Minibinder edits on the MESH1 surface

What does this site ask of a binder? The target is MESH1, guanosine-3',5'-bis(diphosphate) 3'-pyrophosphohydrolase. Its surface here mixes basic residues (Lys109, Arg144, Arg154), acidic ones (Asp78, Asp141) and a loop, Cys145 to Trp150, that is largely nonpolar. A small binder must answer both charges while fitting closely against the loop. Structures and binding outcomes alike are computed, the outcomes by a model scoring modelled interfaces; none is measured.

Target sequence: DRLHLLLCPGSAALKSLKRCILRGTGPEPGAGHRCWVQLCCPLETERHEGVARILSHEGGVTDVEVLQAALLHDTVEDTDTTPTELEAKFGPVVARIVQEVTDDKSLPKRERKRVQVEHAAQCSRQAKLVKLADKLYNLRDLNRCTPVGWSSERVHEYFVWASEVVRNLKGTNSVLEEKLAELFQERGLTL

Starting binder, the first incumbent: MRFDFDDPEENAAREEQLRREGFTLEEVRRFYALARELSGELGLSQGEIQARAVAAIRRERRAAQ

Predicted structure:
Amino acid sequence: DRLHLLLCPGSAALKSLKRCILRGTGPEPGAGHRCWVQLCCPLETERHEGVARILSHEGGVTDVEVLQAALLHDTVEDTDTTPTELEAKFGPVVARIVQEVTDDKSLPKRERKRVQVEHAAQCSRQAKLVKLADKLYNLRDLNRCTPVGWSSERVHEYFVWASEVVRNLKGTNSVLEEKLAELFQERGLTL
Amino acid sequence: MRFDFDDPEENAAREEQLRREGFTLEEVRRFYALARELSGELGLSQGEIQARAVAAIRRERRAAQ
């Protein structure tokens, strides 16, 4: 892998890949698993698709269904993909994981956040892995690139809420949990 | 973190900060159009999307001078 390829600007290619994943335009079923992993290169080379990369490169996760769900979770919320389409294209396990990690947008934001805390412990282990990596990605990103209009108080409140969610995910992946604990400790929070 | 274009509290705080930084109403509208375009790209966070949109508008402003 050439170093400059790892810095791929990628936006058009990633949009095409995202559409390909959602439309299920991969090759034959067996080749589809291999094609998905290799075409997505997010497990090895894509730095900007962070949740799946965190799972594979930092969390040591090799469960393809977990990795697929991580990629689809971020993508599905931007489309009108139905649970039935998701199951038909990716199978019942991936569809279930995606459902477990996708917020109910019909609820107010405050309620969605409360539900994440309350239901985290009851999620499948596969969903817990995706949630851990998602929180790690988001907290790192918040430290690196704070959104316009977010005050330091708002950022701290997000860290507090995220610590409540992660507390209910403990016992799932020690490496990811240790990395999250370090971020929380920098802000005076303990798991 | 995904950019939630329909969150009124986030929208209000963001637009207030943009106005404080000198953005006109047209530039705020342009900001949202760019942000929507950028949101279709995998791997971009809300903060990155917004930073790129702000930078693009500032470049356009300079080019028009």

1. Is the L42N+Q50S mutant expected to keep, gain or lose binding to the target?
Prediction: Likely to gain binding, by a wide margin, so both edits are carried forward. Loop residue Leu42 only skims the target's His48, Asp74 and Thr75; Asn42 lies lightly against Thr45 and Glu46 instead. On helix 3, Ser50 keeps Gln50's contacts with the target's Pro147 and Val148, including a side-chain hydrogen bond to the Val148 backbone. The pose shifts, and binder Arg2 now rests against target Asp78. Asn may suit these polar surroundings better than Leu, but the two edits are not separated.

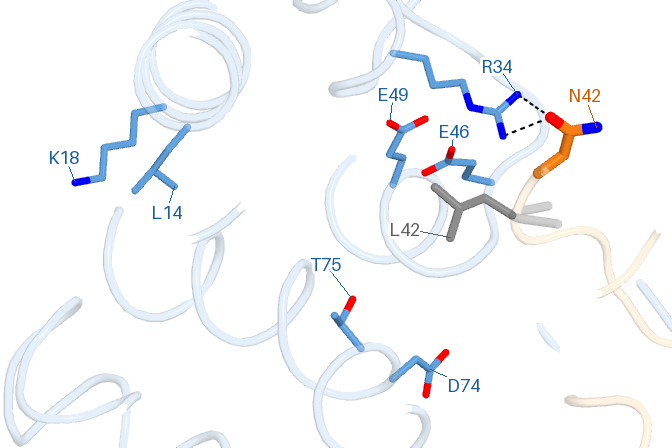
L42N, with the old side chain in gray, the new one in orange and target residues, including Thr45's neighbor Glu46, Asp74 and Thr75, in blue. Each close-up shows one of several predicted models, with close polar atoms joined by dashes; some don't hold up in repeat predictions, and the text doesn't count them.

2. Compared with the incumbent, does the A13N+R14Q+G43Y mutant improve binding to the target?
Prediction: Yes, binding improves, and all three edits are carried forward. On helix 1, Asn13 still touches the target's Gly149 and Gln14 still touches Val148, as Ala13 and Arg14 do. The loop changes more: Gly43 shares a backbone-to-backbone hydrogen bond with target Arg47, whereas Tyr43 lies against Glu46 and His48. The aromatic ring probably adds contact surface that glycine lacks, though the gain belongs to the trio.

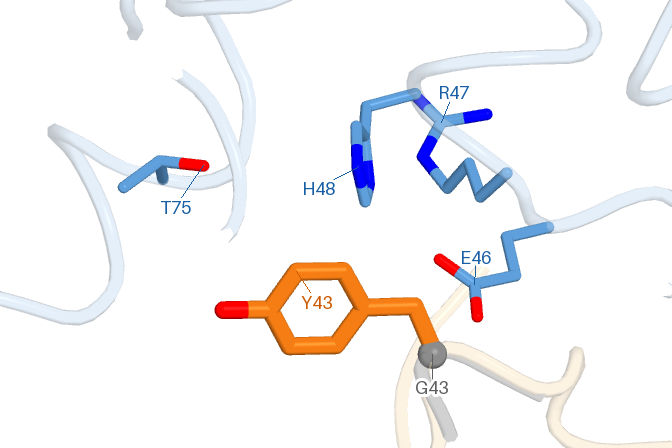
G43Y, shown with target residues Glu46, Arg47, His48 and Thr75.

3. What is the binding outcome of R2M?
Prediction: A large reduction, so Arg2 stays. In the incumbent this loop residue near the binder's start forms a salt bridge with the target's Asp78. The Met2 mutant gives no reliable pose, so its new contacts cannot be read. This is a lone edit, and the likely reason is simple: methionine has no charge with which to answer the aspartate.

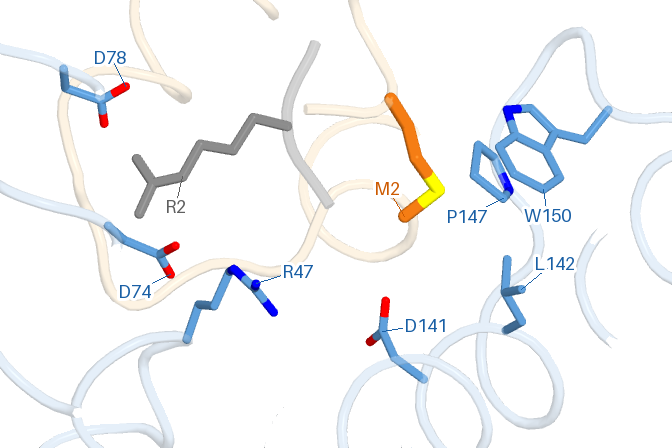
R2M laid onto the earlier design's pose, near target residues Asp78, Asp141 and Trp150.

4. Would the Y43G+S50Q mutant hurt the binder's grip on the target?
Prediction: Yes, it would weaken binding greatly, and the incumbent stands. The pair restores the starting residues at both positions. Tyr43 lies against the target's Glu46 and His48, while Ser50 meets Pro147 and Val148 and bonds to the Val148 backbone. The model finds no trustworthy placement for the mutant. Losing the tyrosine's aromatic surface is a plausible cause, but the edits come together and the blame cannot be divided.

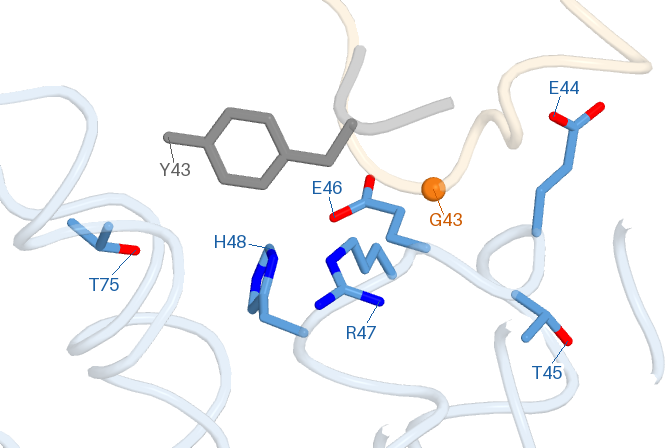
Y43G laid onto the earlier design's pose, with target residues Glu46, Arg47 and His48.

5. Is the Q17S mutant expected to keep, gain or lose binding to the target?
Prediction: Likely to lose binding, plainly though not drastically, so Gln17 remains. From helix 1, its side chain rests on the target's Val148 and hydrogen-bonds to the backbone of Gly149. Ser17 keeps only a faint touch on both residues, and the hydrogen bond is gone. Serine is also polar, so its shorter reach is the likely shortcoming.

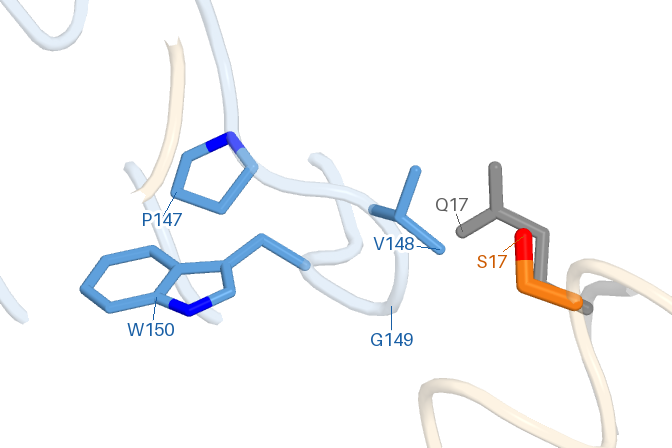
Q17S, beside target residues Pro147, Val148, Gly149 and Trp150.

6. Compared with the incumbent, does the E10F+Y43W+Q46D mutant improve binding to the target?
Prediction: No, binding declines sharply, and none of the edits is kept. In the incumbent, helix 1 residue Glu10 forms salt bridges with the target's Lys109 and Arg154, loop residue Tyr43 covers Glu46 and His48, and helix 3 residue Gln46 sits on Pro147. No dependable pose emerges for the mutant. Phenylalanine cannot replace Glu10's negative charge, which may matter most, but the trial does not isolate it.

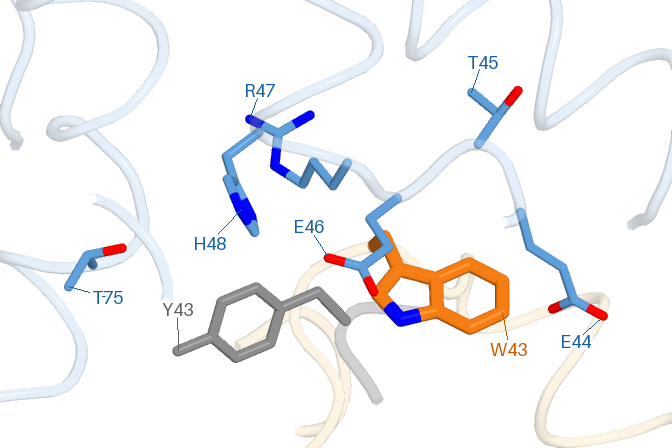
Y43W laid onto the earlier design's pose, with target residues Glu46, Arg47 and His48.

7. What is the binding outcome of M1L+D7R+F31Y?
Prediction: A large reduction, so the incumbent is unchanged. Met1, in the opening loop, reaches the target's Leu142, Trp150 and Tyr158, and its backbone hydrogen-bonds to Asn138. Asp7, also in a loop, pairs with Lys109, and Phe31 on helix 2 covers Val148. The mutant's interface cannot be modelled reliably. Arg7 would set positive charge toward a lysine, a probable source of trouble, but the other two edits may contribute.

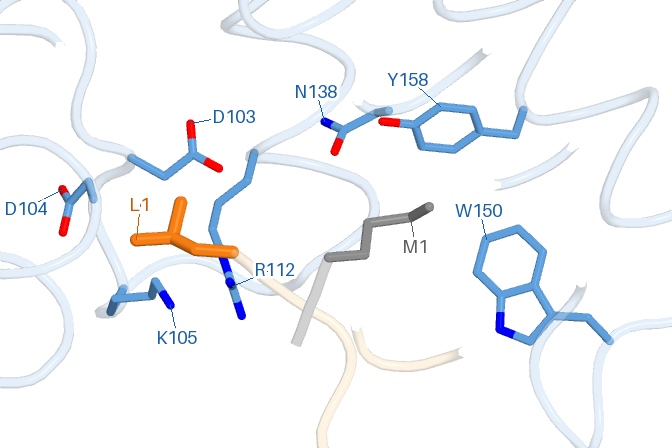
M1L laid onto the earlier design's pose, near target residues Asn138, Trp150 and Tyr158.

8. Would the M1I mutant hurt the binder's grip on the target?
Prediction: No, it would improve it, and Ile1 is carried forward. The backbone hydrogen bond to target Asn138 survives, as do the contacts with Leu142, Trp150 and Tyr158, and the side chain now also touches Asn138. Elsewhere, Glu10 gives up its salt bridge with Lys109 but keeps the one with Arg154. Isoleucine's compact, branched shape may fit this pocket of contacts better, although the changes are too small to explain the gain fully.

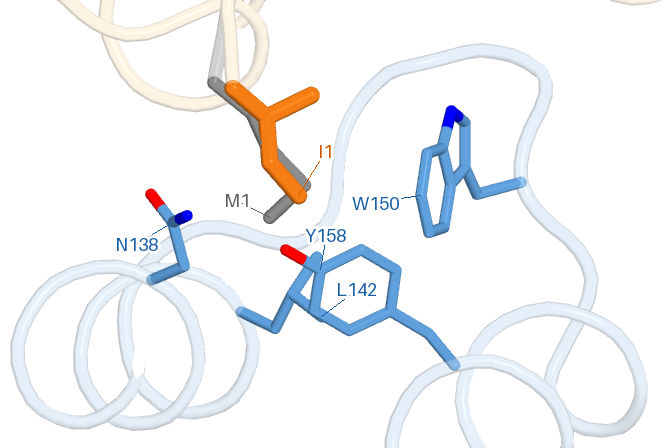
M1I, among target residues Asn138, Leu142, Trp150 and Tyr158.

9. Is the E10D+Q14Y mutant expected to keep, gain or lose binding to the target?
Prediction: Likely to lose binding, and heavily, so both edits are dropped. Locally the helix 1 contacts look good: Asp10 keeps the salt bridge with target Arg154 and adds a hydrogen bond to Trp150, while Tyr14 touches Gly149 as well as Val148. But the pose shifts. Binder Asp7 gains a salt bridge with Arg154, while Asp4 loses Lys109, Gln17 loses its bond to the Gly149 backbone and Leu18 leaves Val148. The bulkier tyrosine may contribute to that shift.

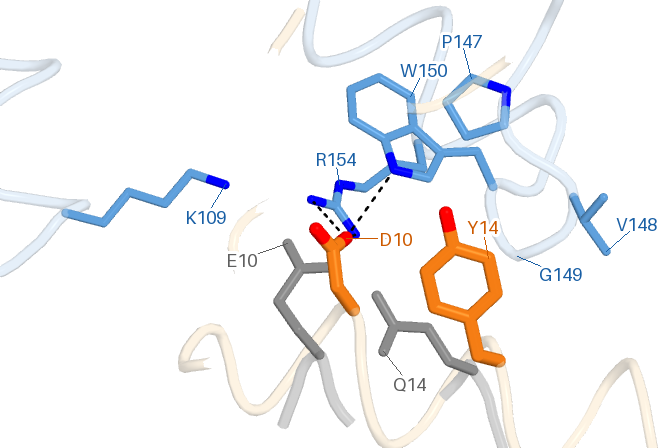
E10D and Q14Y, with target residues Lys109, Val148, Gly149, Trp150 and Arg154.

10. Compared with the incumbent, does the E10A+Q46R mutant improve binding to the target?
Prediction: No, binding declines sharply, and the incumbent stays. Glu10 holds a salt bridge with the target's Arg154, and Gln46 on helix 3 lies on Pro147. With both replaced, the model offers no pose worth reading. Alanine has no charge to offer the arginine, a likely part of the loss, but Arg46 is changed alongside it.

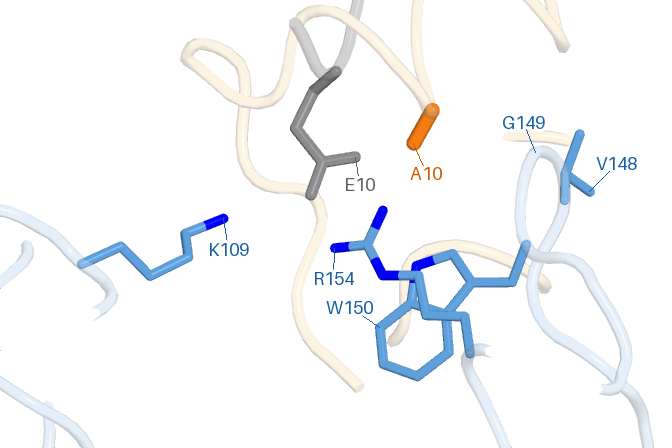
E10A, near target residues Lys109, Trp150 and Arg154.

11. What is the binding outcome of R2I+E10I+Q14N?
Prediction: A large reduction, and nothing is carried forward. Arg2 pairs with the target's Asp78, Glu10 pairs with Arg154, and Gln14 sits against Val148. The mutant has no dependable modelled interface. Two isoleucines replace two charged partners, so unanswered charge on the target is the likeliest difficulty; the share due to Asn14 is unknown.

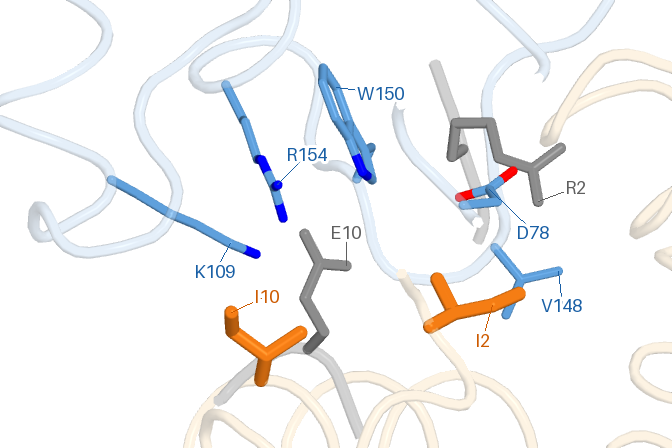
R2I and E10I laid onto the earlier design's pose, with target residues Asp78, Lys109 and Arg154.

12. Would the E10L+F31Y mutant hurt the binder's grip on the target?
Prediction: Yes, it would weaken binding greatly, so the incumbent holds. Glu10 makes its salt bridge with target Arg154 from helix 1, and Phe31 covers Val148 from helix 2. No convincing pose is found once both change. Leucine is nonpolar and cannot pair with the arginine, which may account for much of the loss, though Tyr31 also adds a polar group beside a valine.

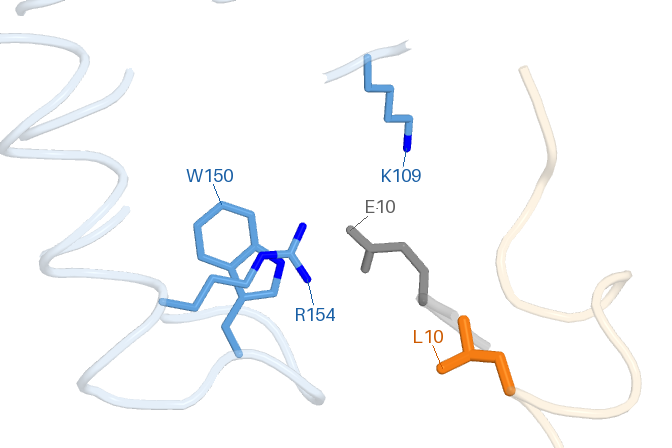
E10L laid onto the earlier design's pose, with target residues Lys109, Trp150 and Arg154.

13. Is the Q14W+Q17E mutant expected to keep, gain or lose binding to the target?
Prediction: Likely to lose binding, by a wide margin, so both glutamines stay. Trp14 spreads over the target's Pro147, Val148 and Gly149, where Gln14 meets only Val148. Glu17, however, keeps Gly149 alone, without the hydrogen bond to its backbone. The pose shifts: Glu10 regains Lys109, Gln46 bonds to Trp150 and Val54 reaches Val148, but Asp4 loses Lys109, while Asn13 and Leu18 lose their loop contacts. Tryptophan's size may disturb the fit; the contact changes alone do not settle it.

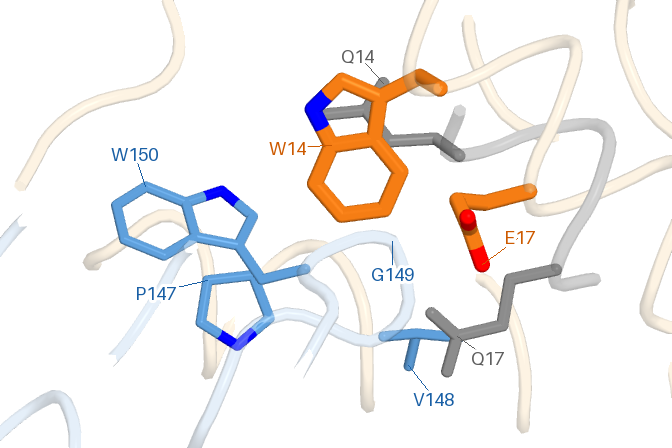
Q14W and Q17E, around target residues Pro147, Val148, Gly149 and Trp150.

14. Compared with the incumbent, does the Q17N+Y43R+G47M mutant improve binding to the target?
Prediction: No, binding declines sharply, and all three edits are set aside. Gln17 touches the target's Val148 and bonds to the Gly149 backbone, Tyr43 now lies against Leu14 and His48, and Gly47 on helix 3 passes close to Asp141, Cys145, Thr146 and Pro147. The mutant yields no reliable pose. Methionine's bulk may be hard to fit where glycine runs so near the target, but no single edit can be blamed.

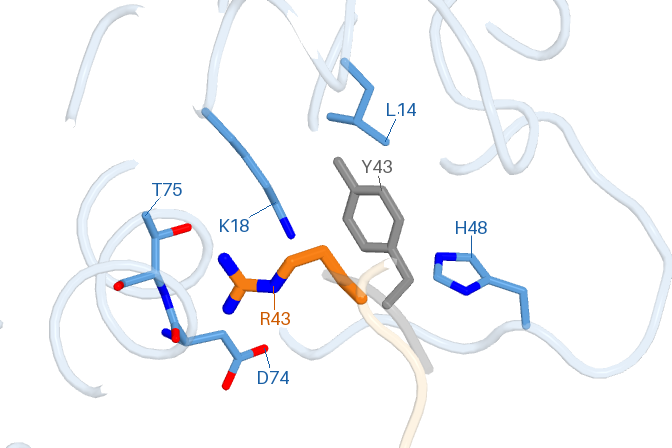
Y43R laid onto the earlier design's pose, with target residues Leu14, Lys18 and His48.

15. What is the binding outcome of E41R?
Prediction: A large reduction, so Glu41 remains. This loop residue lies only lightly near the target's Lys15, and Arg41 drifts to a slight touch on Leu43. The pose shifts, and Gln17 gains contact with Gly149. Exchanging negative for positive charge near a lysine is probably unfavorable, yet such faint contacts do not explain so large a drop.

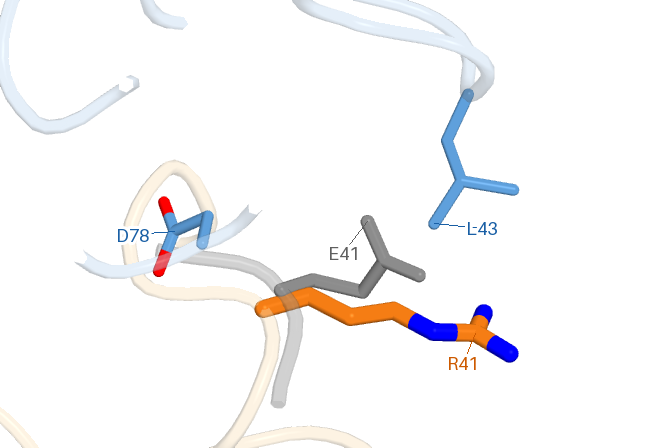
E41R, with the old binder laid onto the new pose, near target residues Leu43 and Asp78.

Which design stands at the end? The M1I mutant, which also carries L42N, Q50S, A13N, R14Q and G43Y, and is predicted to bind far better than the start.

Final binder: IRFDFDDPEENANQEEQLRREGFTLEEVRRFYALARELSGENYLSQGEISARAVAAIRRERRAAQ

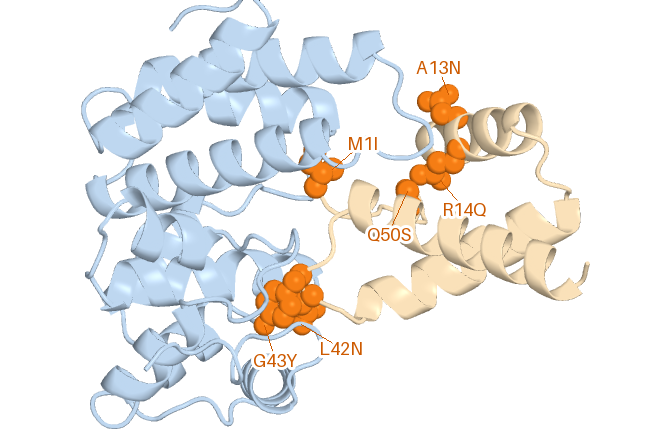
The whole final complex, with the target in pale blue, the binder in pale orange and the side chains that differ from the start as orange spheres.

What does this target want from a binder? The predictions favor charges that match. Arg2 should face the target's Asp78: losing it alone is costly. Glu10 should face Arg154, and Asp4 and Asp7 should face Lys109. Every replacement tried at Glu10 fares badly, even aspartate, but always in company, so the case there is strong rather than proven.

Against the loop, the predictions favor side chains that fit closely. Gln17 is long enough to reach the Gly149 backbone, and serine alone falls short. Gln14 and Phe31 rest on Val148, Gln46 rests on Pro147, and Ser50 serves both; their replacements lose only in combinations. At position 1, a compact nonpolar residue suits Leu142, Trp150 and Tyr158, with isoleucine favored over methionine. Tyr43 offers an aromatic surface near His48, and glycine, tryptophan and arginine all fare worse there, again alongside other edits.

What is best avoided? Nonpolar residues in place of the paired charges, positive charge at position 41, and the assumption that more contact means better binding: large aromatics at position 14 gain local contacts, yet their mutants are predicted to bind far worse.